# Substitutions in a minibinder against D,D-heptose 1,7-bisphosphate phosphatase

The target is D,D-heptose 1,7-bisphosphate phosphatase from Bacteroidota.

Target sequence: MNKCIFLDRDGVLNVERGDYTFRLEDFEIEAGVGEALQRLKAAGYYLVVITNQAGIAKGLYTKEDVLACHEKLQANTGRLIDALYYCPHHPTKTESLARKPGTLMFERAIARFNIDPTISFMVGDQERDLIPAKALGMGTVRVASEVVETDGDHFCHSLLEACDYLLK

Starting minibinder: DARRAAVARALGRQYAELVRQDPEDLDDHVIYLVYRFKKHGLLAGPPRPRRPGEPAEEYLASLLQPEYRRLFREAAARA

Structure prediction before any mutation:
Amino acid sequence: MNKCIFLDRDGVLNVERGDYTFRLEDFEIEAGVGEALQRLKAAGYYLVVITNQAGIAKGLYTKEDVLACHEKLQANTGRLIDALYYCPHHPTKTESLARKPGTLMFERAIARFNIDPTISFMVGDQERDLIPAKALGMGTVRVASEVVETDGDHFCHSLLEACDYLLK
Amino acid sequence: DARRAAVARALGRQYAELVRQDPEDLDDHVIYLVYRFKKHGLLAGPPRPRRPGEPAEEYLASLLQPEYRRLFREAAARA
Repeated sequence: MNKCIFLDRDGVLNVERGDYTFRLEDFEIEAGVGEALQRLKAAGYYLVVITNQAGIAKGLYTKEDVLACHEKLQANTGRLIDALYYCPHHPTKTESLARKPGTLMFERAIARFNIDPTISFMVGDQERDLIPAKALGMGTVRVASEVVETDGDHFCHSLLEACDYLLK
Repeated sequence: DARRAAVARALGRQYAELVRQDPEDLDDHVIYLVYRFKKHGLLAGPPRPRRPGEPAEEYLASLLQPEYRRLFREAAARA
């Protein structure tokens, strides 16, 4: 069984803008992300991105836009991310396959990479990112620029700061 | 039982939706469905390898206990 760090995209890997981020010029990689991913990969973690992209269902952008942003991320951070899972559907649809807080995207990665959730973590910038990880028995880290209360196991200001906790 | 029958139908719908949304990731969807079959006790036995050229839906259905095969197929076809 393998260990994995599951990562939200917006607000963890790229700067949260408060609006849909789909243009390359708007996709700004967070400070320290490259170093953080390198440290986590060196420790033997799979690195998997889990992101809701409801803008696709709304017709605001396409899966190709999501993939282009992911390529920018990979090119600038050493190509260390093992997979991207994104949900193109609107958050209010019933029976949505991949929507966080549902577990579909996590379970696809668990199946593909033979992941043990009990030695794995989710790093997210919203509580809804942590819900499916908790349901699967993962550790949870909340990231935010300002201190916030969280039901997650740990709070940090950035992914790079989270590495000290994740790597102990 | 009735719970496993409901899961088999739900997984048929999930399979069809996954293929519709991401047809290029078919192998990943097959791996995921086998994982779900195992998790819910639906497998007839250890999953055999998929044969070259075997349609993914026929392969998946063949792995199920007999009482769930039609439920999975019918749900996948309707979605």

Every structure and binding change described here comes from a computational model that evaluates predicted interfaces, and none has been measured.

## Round 1: D28E

D28E, in the binder's second helix, is predicted to improve binding. D28 hydrogen-bonds to target Y85 and forms a salt bridge with target R108. E28 keeps both, adds a salt bridge to R112, and packs against Y85 and R112. Its extra methylene probably lets the same negative charge reach both arginines. This variant becomes the template, the best design so far and the basis for the next round.

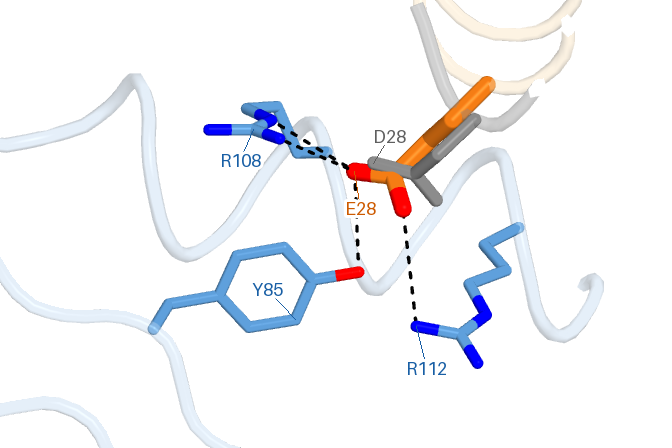
D28E beside target Y85, R108 and R112, with the old side chain gray, the new one orange and target residues blue. These views use one predicted model apiece and draw its polar contacts as dashes; the text goes by what most predictions agree on, which may be fewer bonds.

## Round 2: R36Q

Predicted binding improves with R36Q, also in helix 2. R36 only grazes target A98 and E107, whereas Q36 hydrogen-bonds to E107. Arginine might seem the natural partner for a glutamate, but it makes no salt bridge here, and the shorter amide appears better placed. Q36 joins the template.

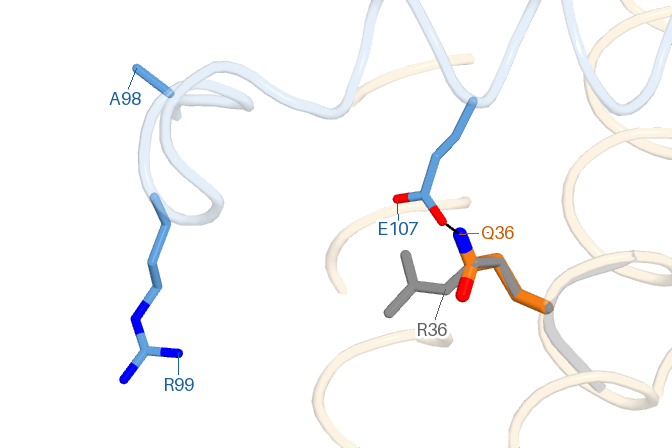
R36Q with target A98, R99 and E107.

## Round 3: Q65K

Q65K leaves predicted binding essentially unchanged. Neither side chain at this binder loop position stays in contact with the target, so the added charge has no evident partner. The template keeps Q65.

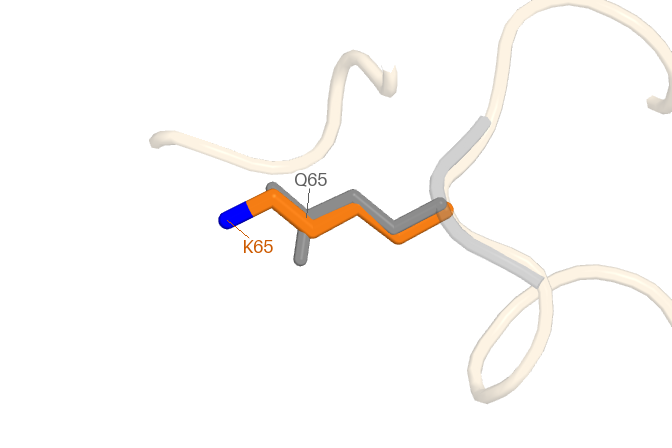
Q65K, with no target residue near enough to show.

## Round 4: H29M+Q36H+R78W

Together, H29M+Q36H+R78W are predicted to impair binding severely, and the model can no longer place the binder reliably. In the template's helix 2, H29 brushes target R108 and Q36 hydrogen-bonds to E107, while R78 in helix 4 makes no lasting contact. Replacing Q36 is a plausible cause, but the effects of these substitutions cannot be separated. All are discarded.

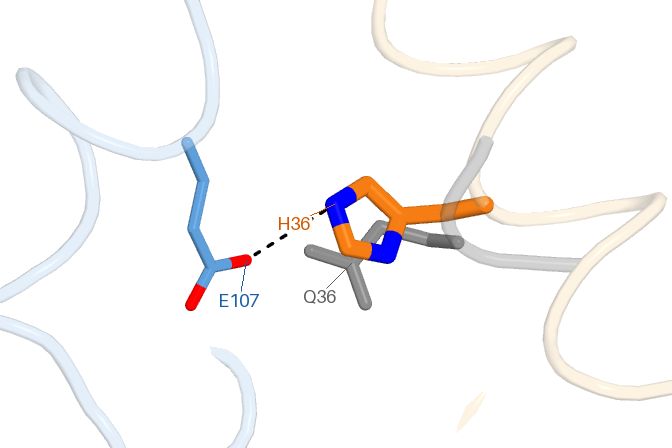
Q36H with target E107.

## Round 5: Y32H

Y32H is predicted to impair binding greatly. Y32, in helix 2, lies against L104, E107 and R108 on a target helix; with histidine, no dependable bound arrangement emerges. A tyrosine ring can cover both a leucine and the aliphatic stems of charged residues, and the smaller, more polar imidazole probably cannot. Y32 stays.

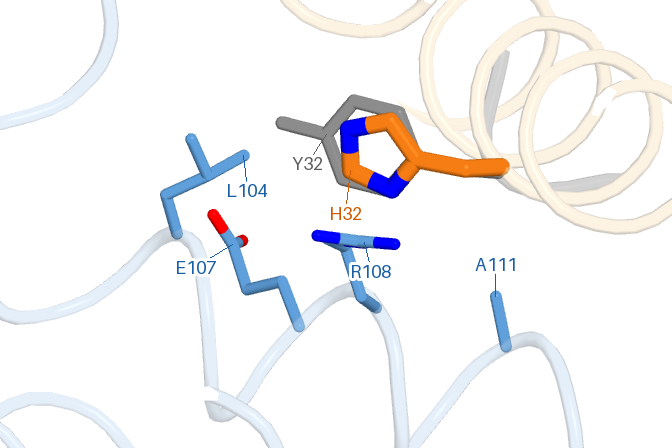
Y32H with target L104, E107, R108 and A111.

## Round 6: R51P

The model predicts no appreciable change in binding for R51P. Proline removes a charge and restricts the backbone, but this binder loop position has no persistent target contact before or after. The substitution is not kept.

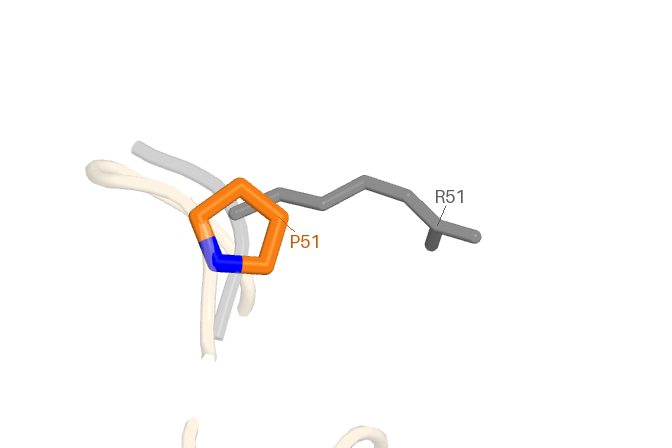
R51P, with no target residue within drawing range.

## Round 7: E17R

E17R, in helix 1, is predicted to impair binding. E17 lightly touches target L97, and R17 holds no steady contact. So small a loss hardly explains the result, though a positive charge may be unwelcome against a target surface rich in arginine. The template retains E17.

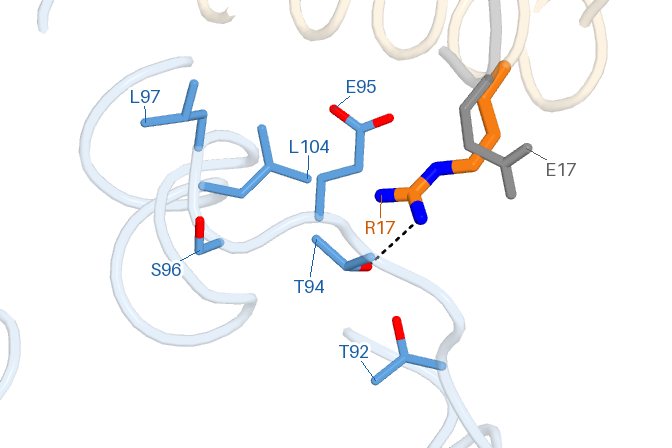
E17R with target T92, T94, E95, S96, L97 and L104.

## Round 8: R78L

With R78L, predicted binding stays about level. Neither arginine nor leucine at this helix 4 position engages the target consistently. R78 therefore seems dispensable, which points suspicion in round 4 toward helix 2, although tryptophan is not tested alone. The template is unchanged.

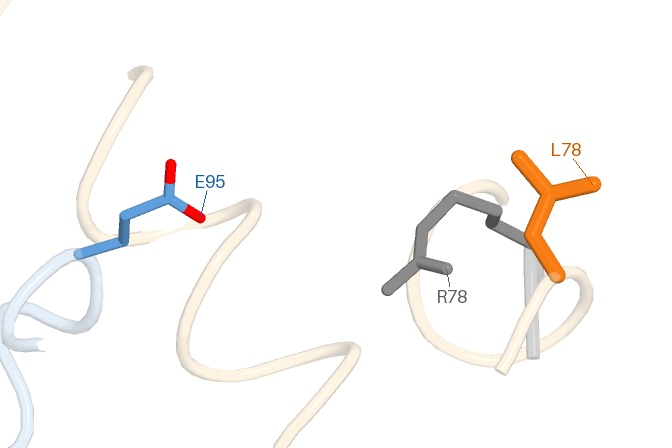
R78L with target E95.

## Round 9: Q36F

Q36F is predicted to impair binding sharply, leaving the binder's placement uncertain. Phenylalanine cannot reproduce the hydrogen bond from Q36 to target E107. Since the original arginine lacks that bond yet still docks, the rigid ring may also be hard to accommodate. That would fit the histidine variant in round 4 too. Q36 remains.

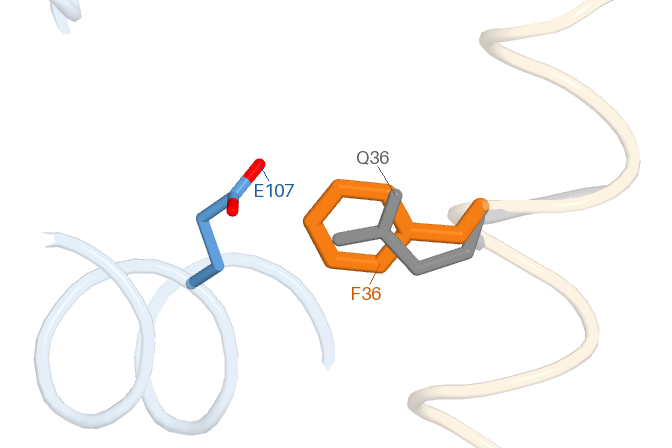
Q36F with target E107, the variant laid onto the template's pose.

## Round 10: L18E

A large impairment of binding is predicted for L18E, in helix 1. L18 makes only light contact with target R108. E18 forms no lasting contact, the binder shifts on the target, and the salt bridge between binder D22 and R108 disappears. The leucine may help hold this region in place, so a nearby arginine is not reason enough to install an acid. L18 is retained.

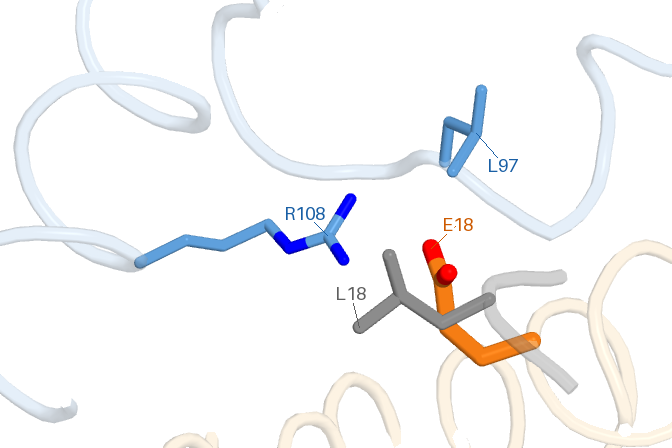
L18E with target L97 and R108.

## Round 11: V30D+A61V+A75G

V30D+A61V+A75G is predicted to improve binding. These positions, in helices 2, 3 and 4 respectively, have no steady target contact before or after. The gains appear at binder Q21, which now makes a backbone hydrogen bond with target K63, hydrogen-bonds to the backbone of Y86 and packs against Y86. A subtle adjustment of the binder's fold could be responsible, but no single substitution can be credited. All three enter the template.

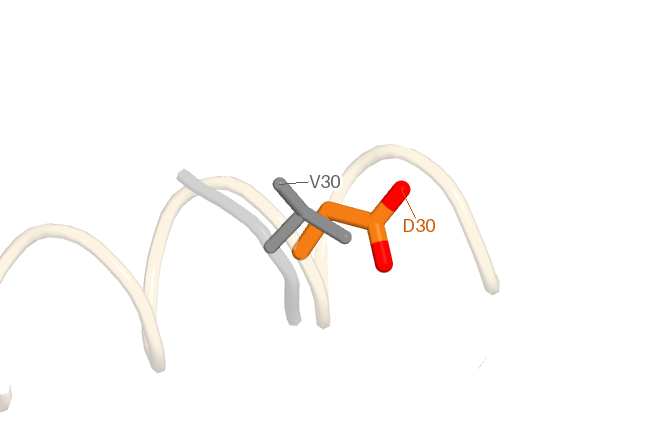
V30D, with no target residue close enough to appear.

## Round 12: A10Q+E28Q+H29Q

The combination A10Q+E28Q+H29Q is predicted to impair binding markedly. In helix 1, Q10 gains packing against target L97, as does Q14 against L104. However, Q28 loses the glutamate's salt bridges and its contacts with Y85, managing only a hydrogen bond and packing with R112. Q29 gives up the light touch on R108, and binder D22 loses a salt bridge with K63. Neutralizing position 28 is a likely contributor, though it is not isolated. The template stands.

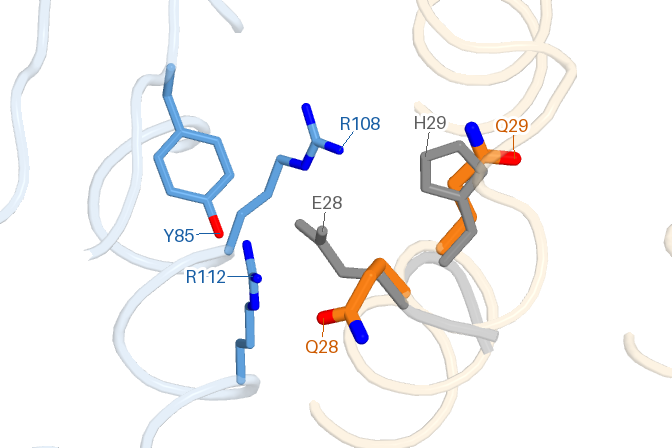
E28Q and H29Q with target Y85, R108 and R112.

## Round 13: Y32K

Y32K is predicted to impair binding heavily, and the model finds no convincing complex. Lysine could in principle pair with target E107, but it would also sit near R108, and it lacks the broad face that Y32 presents to these residues and L104. Like histidine, it suggests that a large ring matters here. Y32 stays.

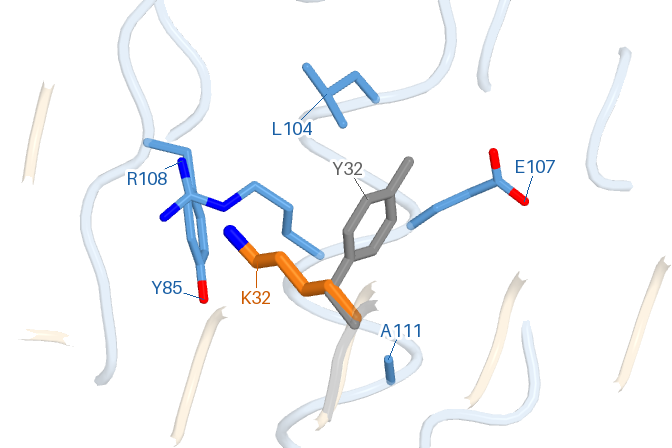
Y32K with target Y85, L104, E107, R108 and A111, the variant overlaid on the template's pose.

## Round 14: E17K+Q21D+E28Q

For E17K+Q21D+E28Q, the model predicts much impaired binding. K17 skims target T92 and L97, where E17 skims S96. D21, in helix 1, loses the glutamine's hydrogen bonds with K63 and Y86 and its packing on Y86 and P88. Q28 retains only glancing contact with R108 and R112. Binder L18 also loses its packing on R108, and D22 its salt bridge with K63. A shortened side chain at 21 and a neutral one at 28 may both contribute, in unknown shares. None is carried forward.

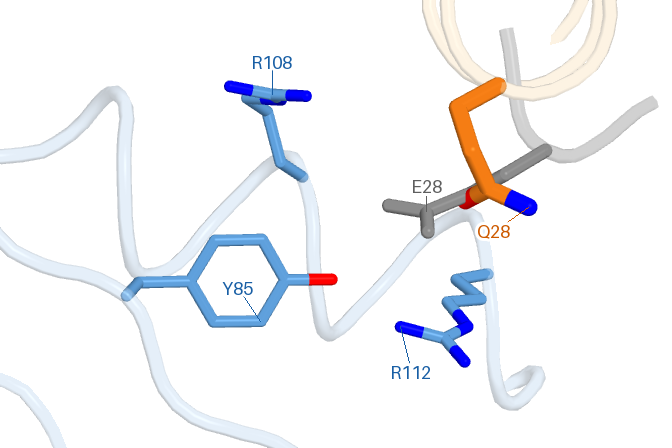
E28Q with target Y85, R108 and R112.

## Round 15: Q14D

Q14D, in helix 1, is predicted to improve binding. Q14 packs against L97 in a target loop, whereas D14 hydrogen-bonds to S96 and forms a salt bridge with R99 in that same loop. Elsewhere, binder L11 gains packing on A98, H40 a hydrogen bond to the A98 backbone, and D22 a hydrogen bond to Y86. The short carboxylate seems to anchor the loop and bring other contacts into register. D14 is adopted.

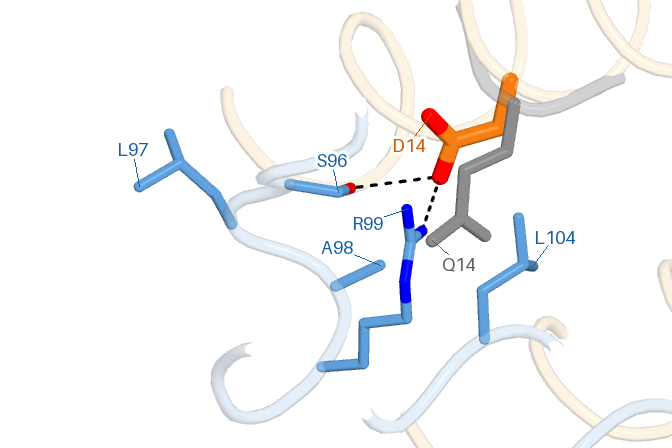
Q14D with target S96, L97, A98, R99 and L104.

## Round 16: D14A

D14A is predicted to impair binding. Alanine cannot make the aspartate's bonds to target S96 and R99, and merely brushes L104. Binder V7 loses its packing on A98, and the hydrogen bonds from D22 to Y86 and from H40 to A98 vanish. This supports the inference that the carboxylate, beyond simply being small, organizes these contacts. The template keeps D14.

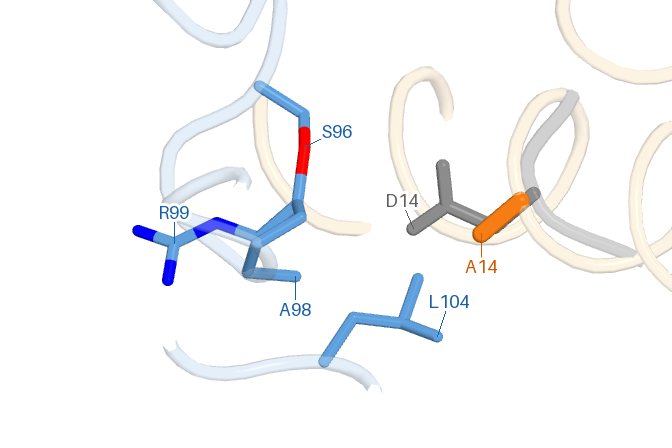
D14A with target S96, A98, R99 and L104.

## The final design

The best design carries Q14D+D28E+V30D+R36Q+A61V+A75G. Its predicted binding is far better than the starting design's, and its interface is modelled with confidence.

Final sequence: DARRAAVARALGRDYAELVRQDPEDLDEHDIYLVYQFKKHGLLAGPPRPRRPGEPAEEYLVSLLQPEYRRLFREGAARA

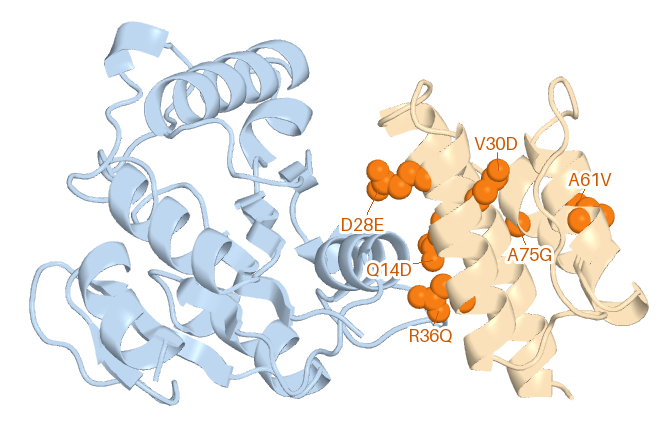
The final complex, with the target pale blue, the binder pale orange and side chains that differ from the start shown as orange spheres.

## What this target wants from a binder

The predictions favor acids that can reach the target's arginines: aspartate at binder position 14 for R99 and S96, and glutamate at 28 for R108, R112 and Y85. In the final model, D22 also pairs with R108 and hydrogen-bonds to Y86.

Against the target helix, they favor tyrosine at 32, covering L104, E107 and R108, and leucine at 18 beside R108. Binder I31 packs on A111, Y35 contacts E107, I110 and A111, and K39 pairs with E107, though these positions are never varied. Glutamine is preferred at 36, even though its bond to E107 is not among the final model's main contacts. At the target's loops, binder V7, A10, L11 and H40 meet L97 and A98, while Q21 packs on P88 and also engages nearby Y86 and K63.

The predictions argue against histidine or lysine at 32, phenylalanine at 36, glutamate at 18, arginine at 17 and alanine in place of D14. Neutralizing E28 or shortening Q21 also looks risky, though both are tested only in combinations. Single substitutions at the noncontacting positions 51, 65 and 78 make little predicted difference, but a group of changes away from the interface can still alter how the binder is modelled to sit.